# A nanobody against a goby lectin domain, substitution by substitution

We begin with a 114-residue nanobody modelled against the strands and loops of its target, a bulb-type lectin domain-containing protein from Gobiidae. Every structure and binding outcome here comes from computation, not measurement.

Target sequence: MRALQSHSRPTLTLTCALCRTMSRTSISTNQELRCGEFIESLNGEYYAIMQHDSNMVVYKRDHGPVWATGTNQCSGTRLVVQSDGDLVLFDSEKSVVWHSCSHVEPLSSTMRLTMCNNGELCLDNDGDTIWSSRANVEEKKK

Starting nanobody: QVQLQESGGGLVQAGGSLRLSCAASGSVSRILEGGWYRQAPGKQREFVAISVSRLILYAGSVKGRFTISRDNAKNTVYLQMNSLEPEDTAVYYCNVFVNNKQYWGQGTQVTVSA

Computed backbone of the complex, before any changes:
């Protein structure tokens, strides 16, 4: 639910939302999350944050972290949605710190990483899920 | 060189308040990220609060009682702890990102007596 009016809302005559910074729910092919950036679930309950400590973390609001890459002792600086279907955490030297191992062929321009309302961070290729954060957790449970 | 100094801990009765400080000294740029974690005896270190960009997030056990803040004029990250409970007893560690590097505080004991 968006906040009400902002004092500095110059162009929007929109009726109710105080929209100080538009939060994204997803990023797409060749986009990235850099340190300090995040995507937010539509229901406002989950945040996927690329932290300055190199860890990529999903938080549940008023609960705490529920998933992470576990890379907080590494040097990762950006999480990239690649056209080959891999979700990759790179350092400043372009070395791989972590990746989802979800390569597909052929290359695709319709990749999308979404922070979902159910707490999954999901990577889709043209709407078909090719990786999710919960898959690893469910495997461990089994 | 950046050095972190935690302060503000100690012994307090249940229902009391403490304010932890994590001050960065040296040649210090803007603090971009700050967080607090805690570790009770025999337990794993657990998340308490984080301030990243415009986001502030709390563990469920402290929501409404604790407040994290950053003061870049003082190069300090704070944790205001109100309505303390014995279950809050732990060593508290601050974590900051400044000068393109992550730093951890030395740890501050907080003890809440019944």
């Amino acid at each position: 639910m968006r906040a009400l009016q902002s004092h500095s809302r110059p162009t929007l005559t929109l009726t109710c939302a105080l929209c100080r910074t538009m939060s994204r729910t997803s990023i797409s092919t060749n986009q990235e999350l850099r340190c300090g950036e995040f995507i937010e679930s539509l229901n406002g309950e989950y945040y996927a944050i690329m932290q300055h400590d190199s860890n990529m973390v999903v938080y549940k609001r008023d609960h705490g972290p529920v998933w992470a890459t576990g890379t907080n002792q590494c040097s990762g600086t950006r999480l990239v949605v690649q056209s080959d279907g891999d979700l990759v955490l790179f350092d400043s030297e372009k070395s791989v710190v972590w990746h989802s191992c979800s390569h597909v062929e052929p290359l695709s321009s319709t990749m999308r990483l979404t922070m979902c309302n159910n707490g999954e961070l999901c990577l889709d290729n043209d709407g078909d899920t090719i990786w999710s954060s919960r898959a690893n957790v469910e495997e461990k449970k089994k | 060189q950046v050095q972190l100094q935690e302060s503000g801990g100690g012994l307090v009765q249940a229902g009391g308040s403490l304010r932890l400080s994590c001050a960065a000294s040296g040649s210090v740029s803007r603090i971009l990220e700050g967080g607090w974690y805690r570790q009770a005896p025999g337990k794993q270190r657990e998340f308490v609060a984080i301030s990243v960009s415009r986001l502030i997030l709390y563990a469920g056990s402290v929501k409404g009682r604790f407040t994290i803040s950053r003061d870049n004029a003082k190069n300090t990250v704070y944790l205001q702890m109100n309505s303390l409970e014995p279950e809050d007893t732990a060593v508290y560690y601050c974590n900051v990102f400044v000068n393109n590097k992550q730093y951890w505080g030395q740890g501050t004991q907080v003890t809440v007596s019944a």

Numbering runs sequentially along each chain, with no antibody scheme. Several numbers coincide, so I label the target's residues; all others are the binder's.

CDR2 supplies much of the interface. I50, V52, R54, L55 and L57 cover a largely hydrophobic patch made of target G36, F38, Y47, I49 and Y59, while framework F47 rests on target Y59, G64 and P65. At one edge, Y58 and G60 form backbone hydrogen bonds with target H63, and K63 makes a salt bridge with target D62. At another, L32, E33 and F97 surround target H52, with E33 and Q102 also near target D53.

## 1. L32M/E33K/F97E

Our first design, L32M/E33K/F97E, is predicted to be strongly deleterious. K33 gains a salt bridge with target D53 but gives up the hydrogen bonds E33 makes to target H52. Meanwhile, E97 puts a new negative charge beside that same aspartate. Either change could contribute, and we keep the starting design.

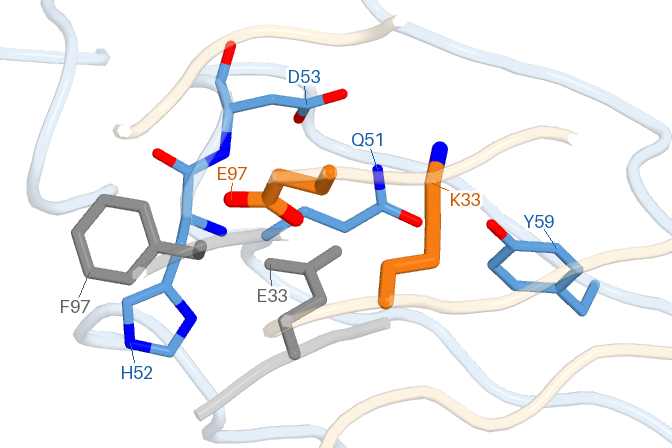
E33K and F97E near target Q51, H52, D53 and Y59, with old side chains gray, new ones orange and target residues blue. Throughout, dashed lines are the polar contacts of just the one model drawn; some don't hold up in repeat predictions, and the text doesn't count them.

## 2. L55F/L57W/Q102N

L55F/L57W/Q102N comes out far behind the start in the prediction, with no reliable binding pose. The original leucines fit against target F38, Y47, I49 and Y59. Perhaps aromatic rings are too bulky there, although we cannot separate the three substitutions.

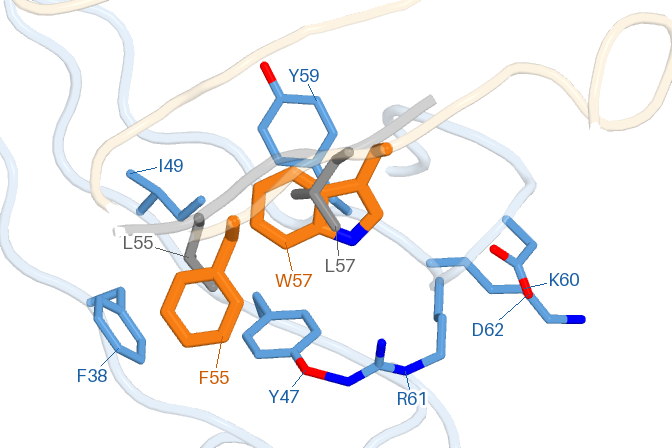
L55F and L57W near target F38, Y47, I49 and Y59.

## 3. V52I/I56R/Q102D

For V52I/I56R/Q102D, the predicted effect is positive. I52 keeps valine's contacts with target G36 and I49 and extends to target Q51, plausibly filling the space better. R56 finds no lasting partner, D102 only grazes target D53, and the K63 salt bridge is lost. All three substitutions carry forward as the best design so far.

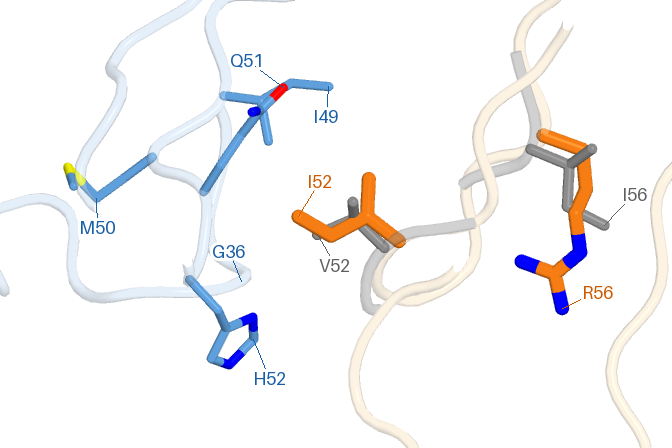
V52I and I56R, with target G36, I49, Q51 and H52.

## 4. D102Q

Reverting one position with D102Q is predicted to be beneficial. Glutamine again lies against target D53, and I52 now reaches target H52 too. A neutral amide probably suits the neighbouring acid better than another carboxylate does. The best design so far is now the start plus V52I/I56R.

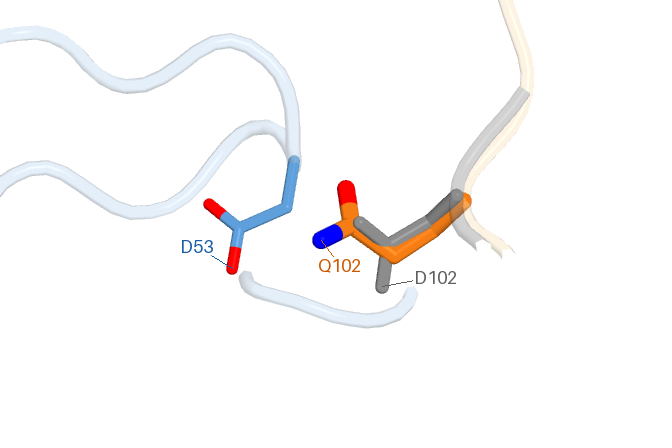
D102Q beside target D53.

## 5. E33N/Y58N/A59K

E33N/Y58N/A59K has a large negative predicted effect, and the nanobody can no longer be placed with confidence. Before the change, E33 hydrogen-bonds to target H52, and the Y58 backbone to target H63. The shorter N33 may fall short of its partner, but this design does not isolate it.

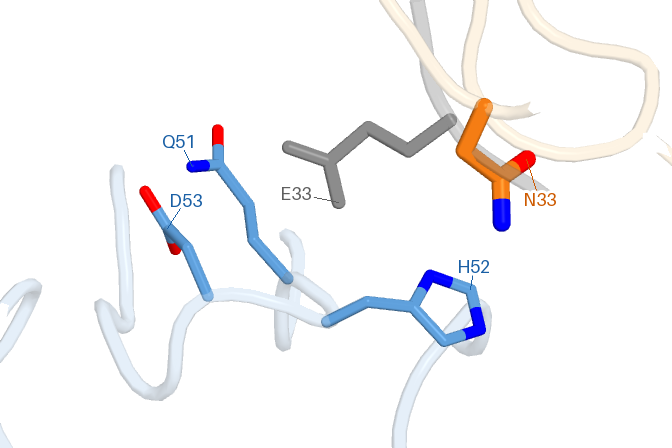
E33N, laid onto the earlier design's pose, near target Q51, H52 and D53.

## 6. S53R/L55V/F97A

The prediction puts S53R/L55V/F97A far behind the best design so far. R53 gains a hydrogen bond to the backbone of target G36, but V55 no longer reaches target I49, and A97 offers target H52 only a methyl group. R54 also leaves target F38 and approaches the like-charged target R20. Thinner packing may explain part of the loss.

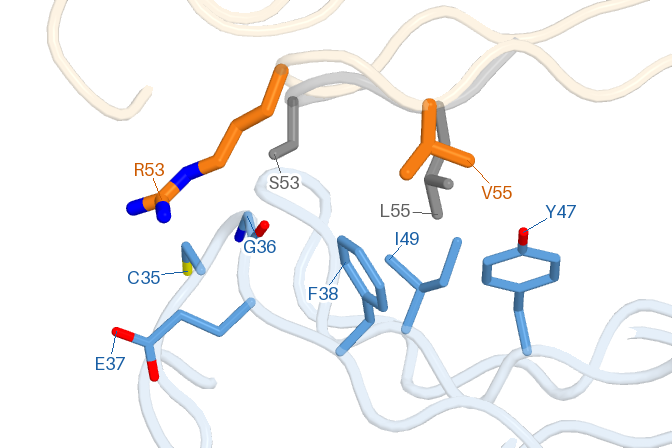
L55V and S53R near target G36, F38, Y47 and I49.

## 7. A59G

A59G is predicted to be neutral. Both residues merely brush target D62, H63 and G64, so the methyl group seems to matter little. We keep alanine.

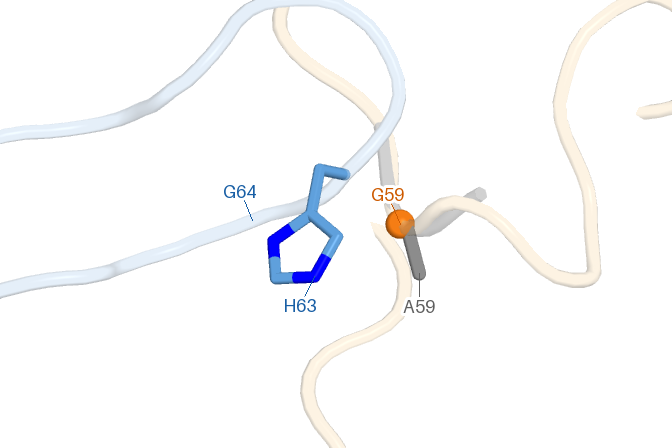
A59G beside target H63 and G64.

## 8. L55Y

On its own, L55Y is predicted to be strongly deleterious. Leucine nestles among target F38, Y47 and I49, whereas tyrosine yields no dependable pose. Together with design 2, this suggests that the site has little room for a ring, despite its aromatic lining.

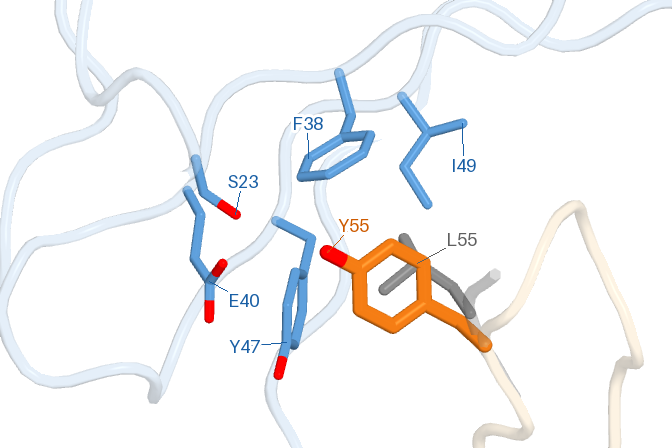
L55Y with target S23, F38, E40, Y47 and I49.

## 9. R56Q

R56Q comes out level in the prediction. Neither side chain holds a contact with the target, so arginine stays, but its charge appears unnecessary. That hints at V52I as the useful part of design 3, without proving it.

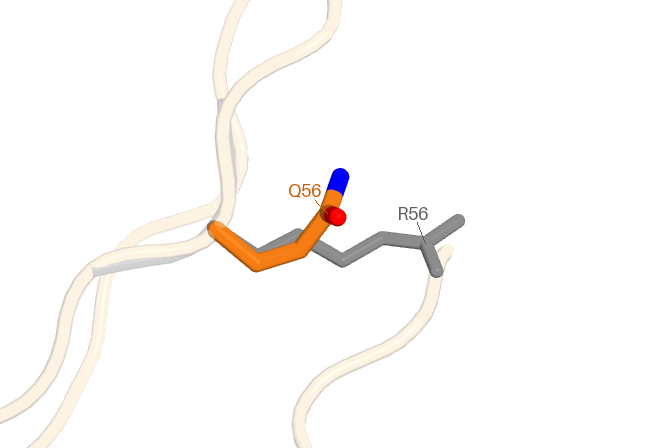
R56Q, with no target residue close enough to draw.

## 10. E33G/Y58M

With E33G/Y58M, the predicted effect is negative. Glycine loses the hydrogen bonds to target H52, and neither M58 nor G60 keeps its backbone bond to target H63. A salt bridge from R54 to target E40, present in the best design so far, also goes. The cost may therefore be spread across the interface.

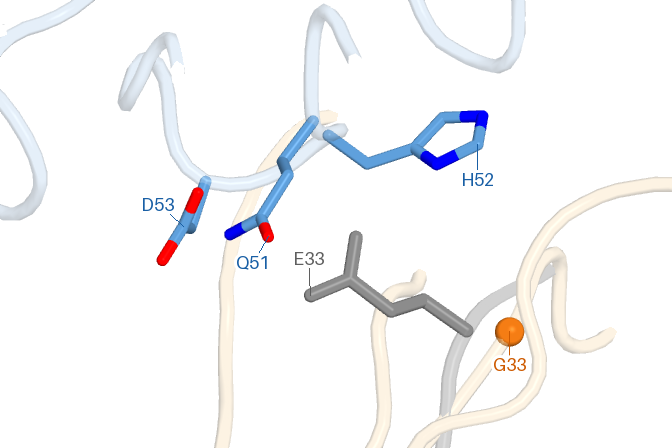
E33G near target Q51, H52 and D53.

## 11. L57D

The single substitution L57D falls far behind in the prediction. Leucine lies against target Y47 and Y59. Aspartate hydrogen-bonds to target Y47 and the backbone of target D62, but leaves target Y59, as does F47. The new bonds apparently cannot repay the lost hydrophobic packing and a negative charge placed near target D62.

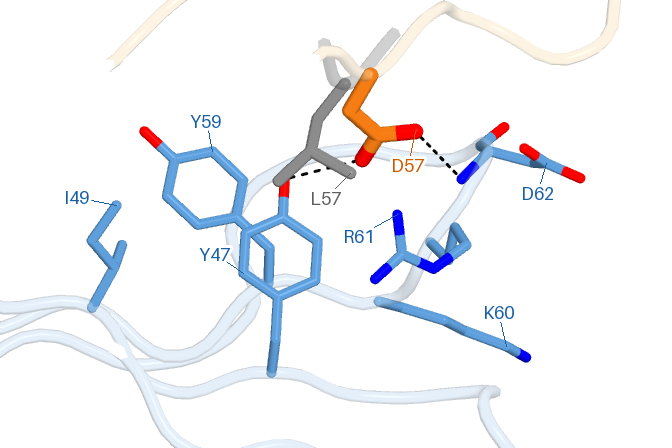
L57D among target Y47, Y59, R61 and D62.

## 12. I52M/L57K

I52M/L57K is predicted to be highly deleterious and gives no trustworthy pose. It replaces two branched hydrophobic residues on the central patch with longer, flexible ones. A charge against target Y47 and Y59 is a plausible problem, as in design 11, though methionine may contribute.

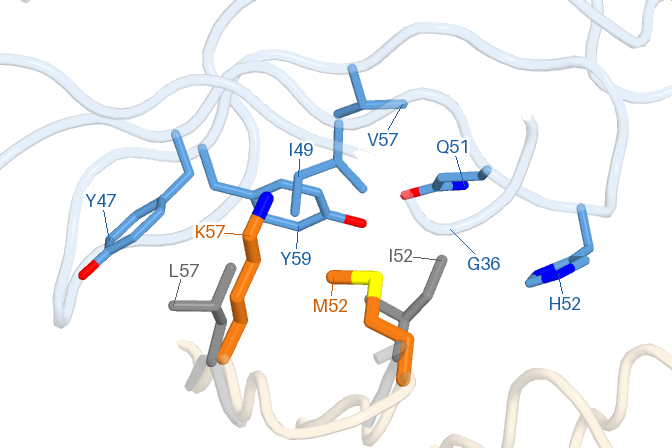
I52M and L57K, laid onto the earlier design's pose, near target G36, Y47, I49 and Y59.

## 13. L32Q/I50L/R54T

Next, L32Q/I50L/R54T comes out behind in the prediction. Q32 still meets target H52, and L50 still meets target Y59. The clearest change is at position 54, where arginine lies along target T21 and F38 and pairs with target E40. Threonine only skims target F38, making it the likeliest cause.

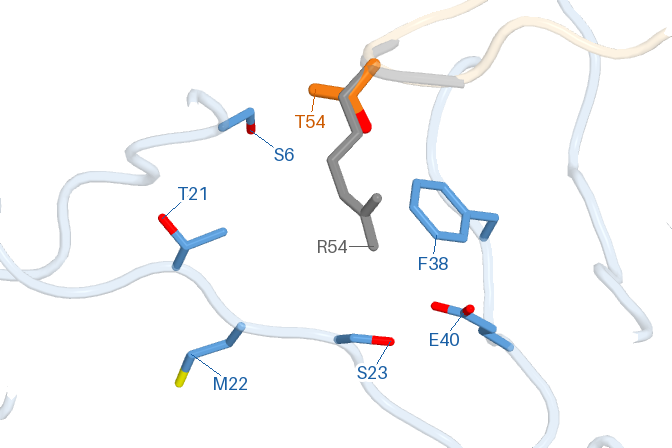
R54T near target T21, S23, F38 and E40.

## 14. L32E/L57I

The predicted effect of L32E/L57I is negative. E32 stays on target H52, but I57 loses target Y47 while keeping target Y59. Nearby, L55 slips off target I49 and the R54 salt bridge breaks. Side-chain shape may matter at position 57, although the new charge at 32 could also be responsible.

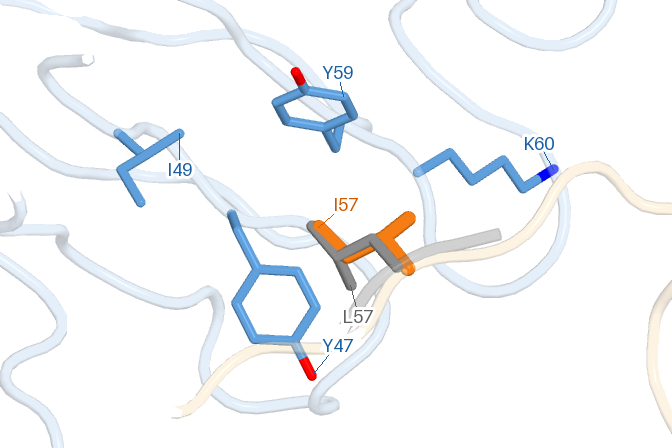
L57I with target Y47, I49, Y59 and K60.

## 15. E33Q/Q102S

E33Q/Q102S comes out ahead in the prediction. Q33 loses the hydrogen bond to the side chain of target H52, but keeps the backbone bond and rests against that residue. It also removes a negative charge beside target D53, which plausibly relieves repulsion. S102 hardly reaches that aspartate, F97 now contacts it, and R54 gains a hydrogen bond to target S23. We cannot divide the credit, and both substitutions join the best design so far.

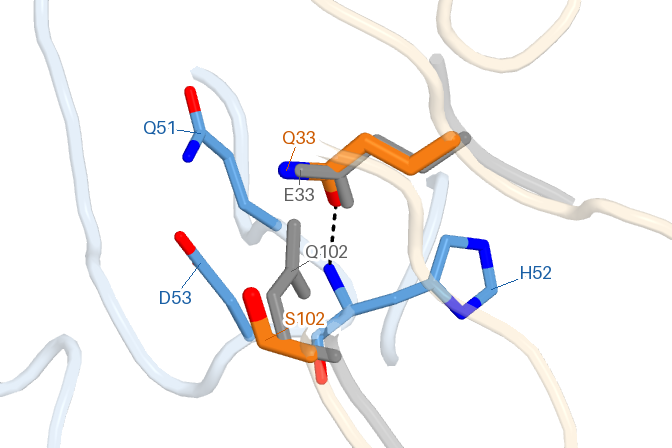
E33Q and Q102S near target Q51, H52 and D53.

## 16. I50K

On this new background, I50K is predicted to be deleterious. Lysine keeps the contact with target Y59 and adds target Q51, but R54 loses its salt bridge. Partly burying a charge probably costs more than the added contact returns.

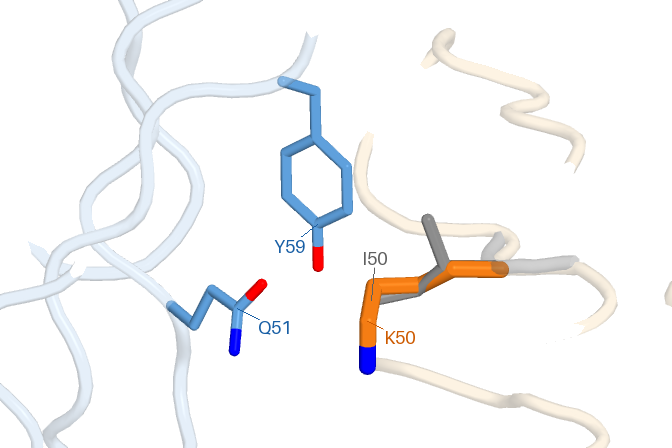
I50K beside target Q51 and Y59.

## 17. I52P

I52P has a strongly negative predicted effect. Isoleucine spans target G36, I49, Q51 and H52, while proline retains only target I49. R54 also loses target S23, F38 and E40, which suggests that proline's constrained backbone reshapes CDR2.

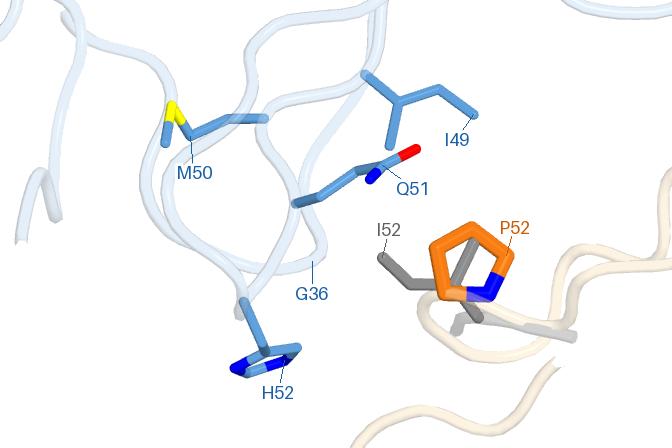
I52P with target G36, I49, Q51 and H52.

## 18. S53T

For S53T, the prediction is essentially unchanged. Serine lightly touches target G36 and F38. Threonine settles against the latter, while Q33 loses its packing with target H52. These changes may offset each other, and we keep serine.

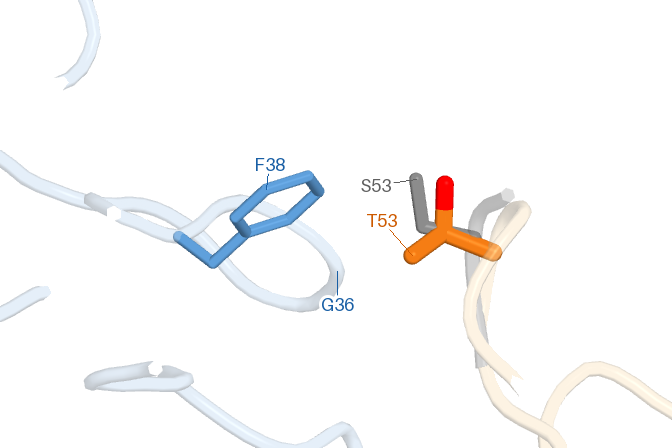
S53T near target G36 and F38.

## What this target wants from a binder

The best design overall is design 15, which carries E33Q/V52I/I56R/Q102S and comes out far ahead of the start in the prediction, with a confidently modelled interface.

Final nanobody: QVQLQESGGGLVQAGGSLRLSCAASGSVSRILQGGWYRQAPGKQREFVAISISRLRLYAGSVKGRFTISRDNAKNTVYLQMNSLEPEDTAVYYCNVFVNNKSYWGQGTQVTVSA

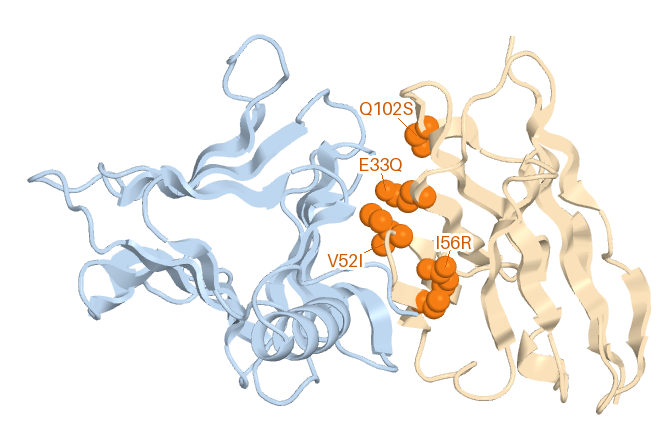
The final complex, with the target pale blue, the binder pale orange and side chains that differ from the start as orange spheres.

At the centre, the predictions favor branched aliphatic side chains on the target's hydrophobic strands: isoleucine at binder positions 50 and 52, and leucine at 55 and 57, with F47 alongside. They disfavor lysine at 50, proline at 52, an aromatic ring at 55 and a charge at 57.

Around that centre, they favor designs that keep R54 reaching target S23 and E40, and that hold the backbone of Y58 and G60 against target D62 and H63, where K63 adds a salt bridge. Binder positions 53, 56 and 59 tolerate the mild single substitutions tried.

Finally, at target H52 and D53, the favored arrangement is packing from L32 and F97, a neutral hydrogen-bonding glutamine at 33, and an uncharged residue at 102. The predictions favor keeping the hydrogen bond to the backbone of target H52 while keeping acidic side chains away from target D53.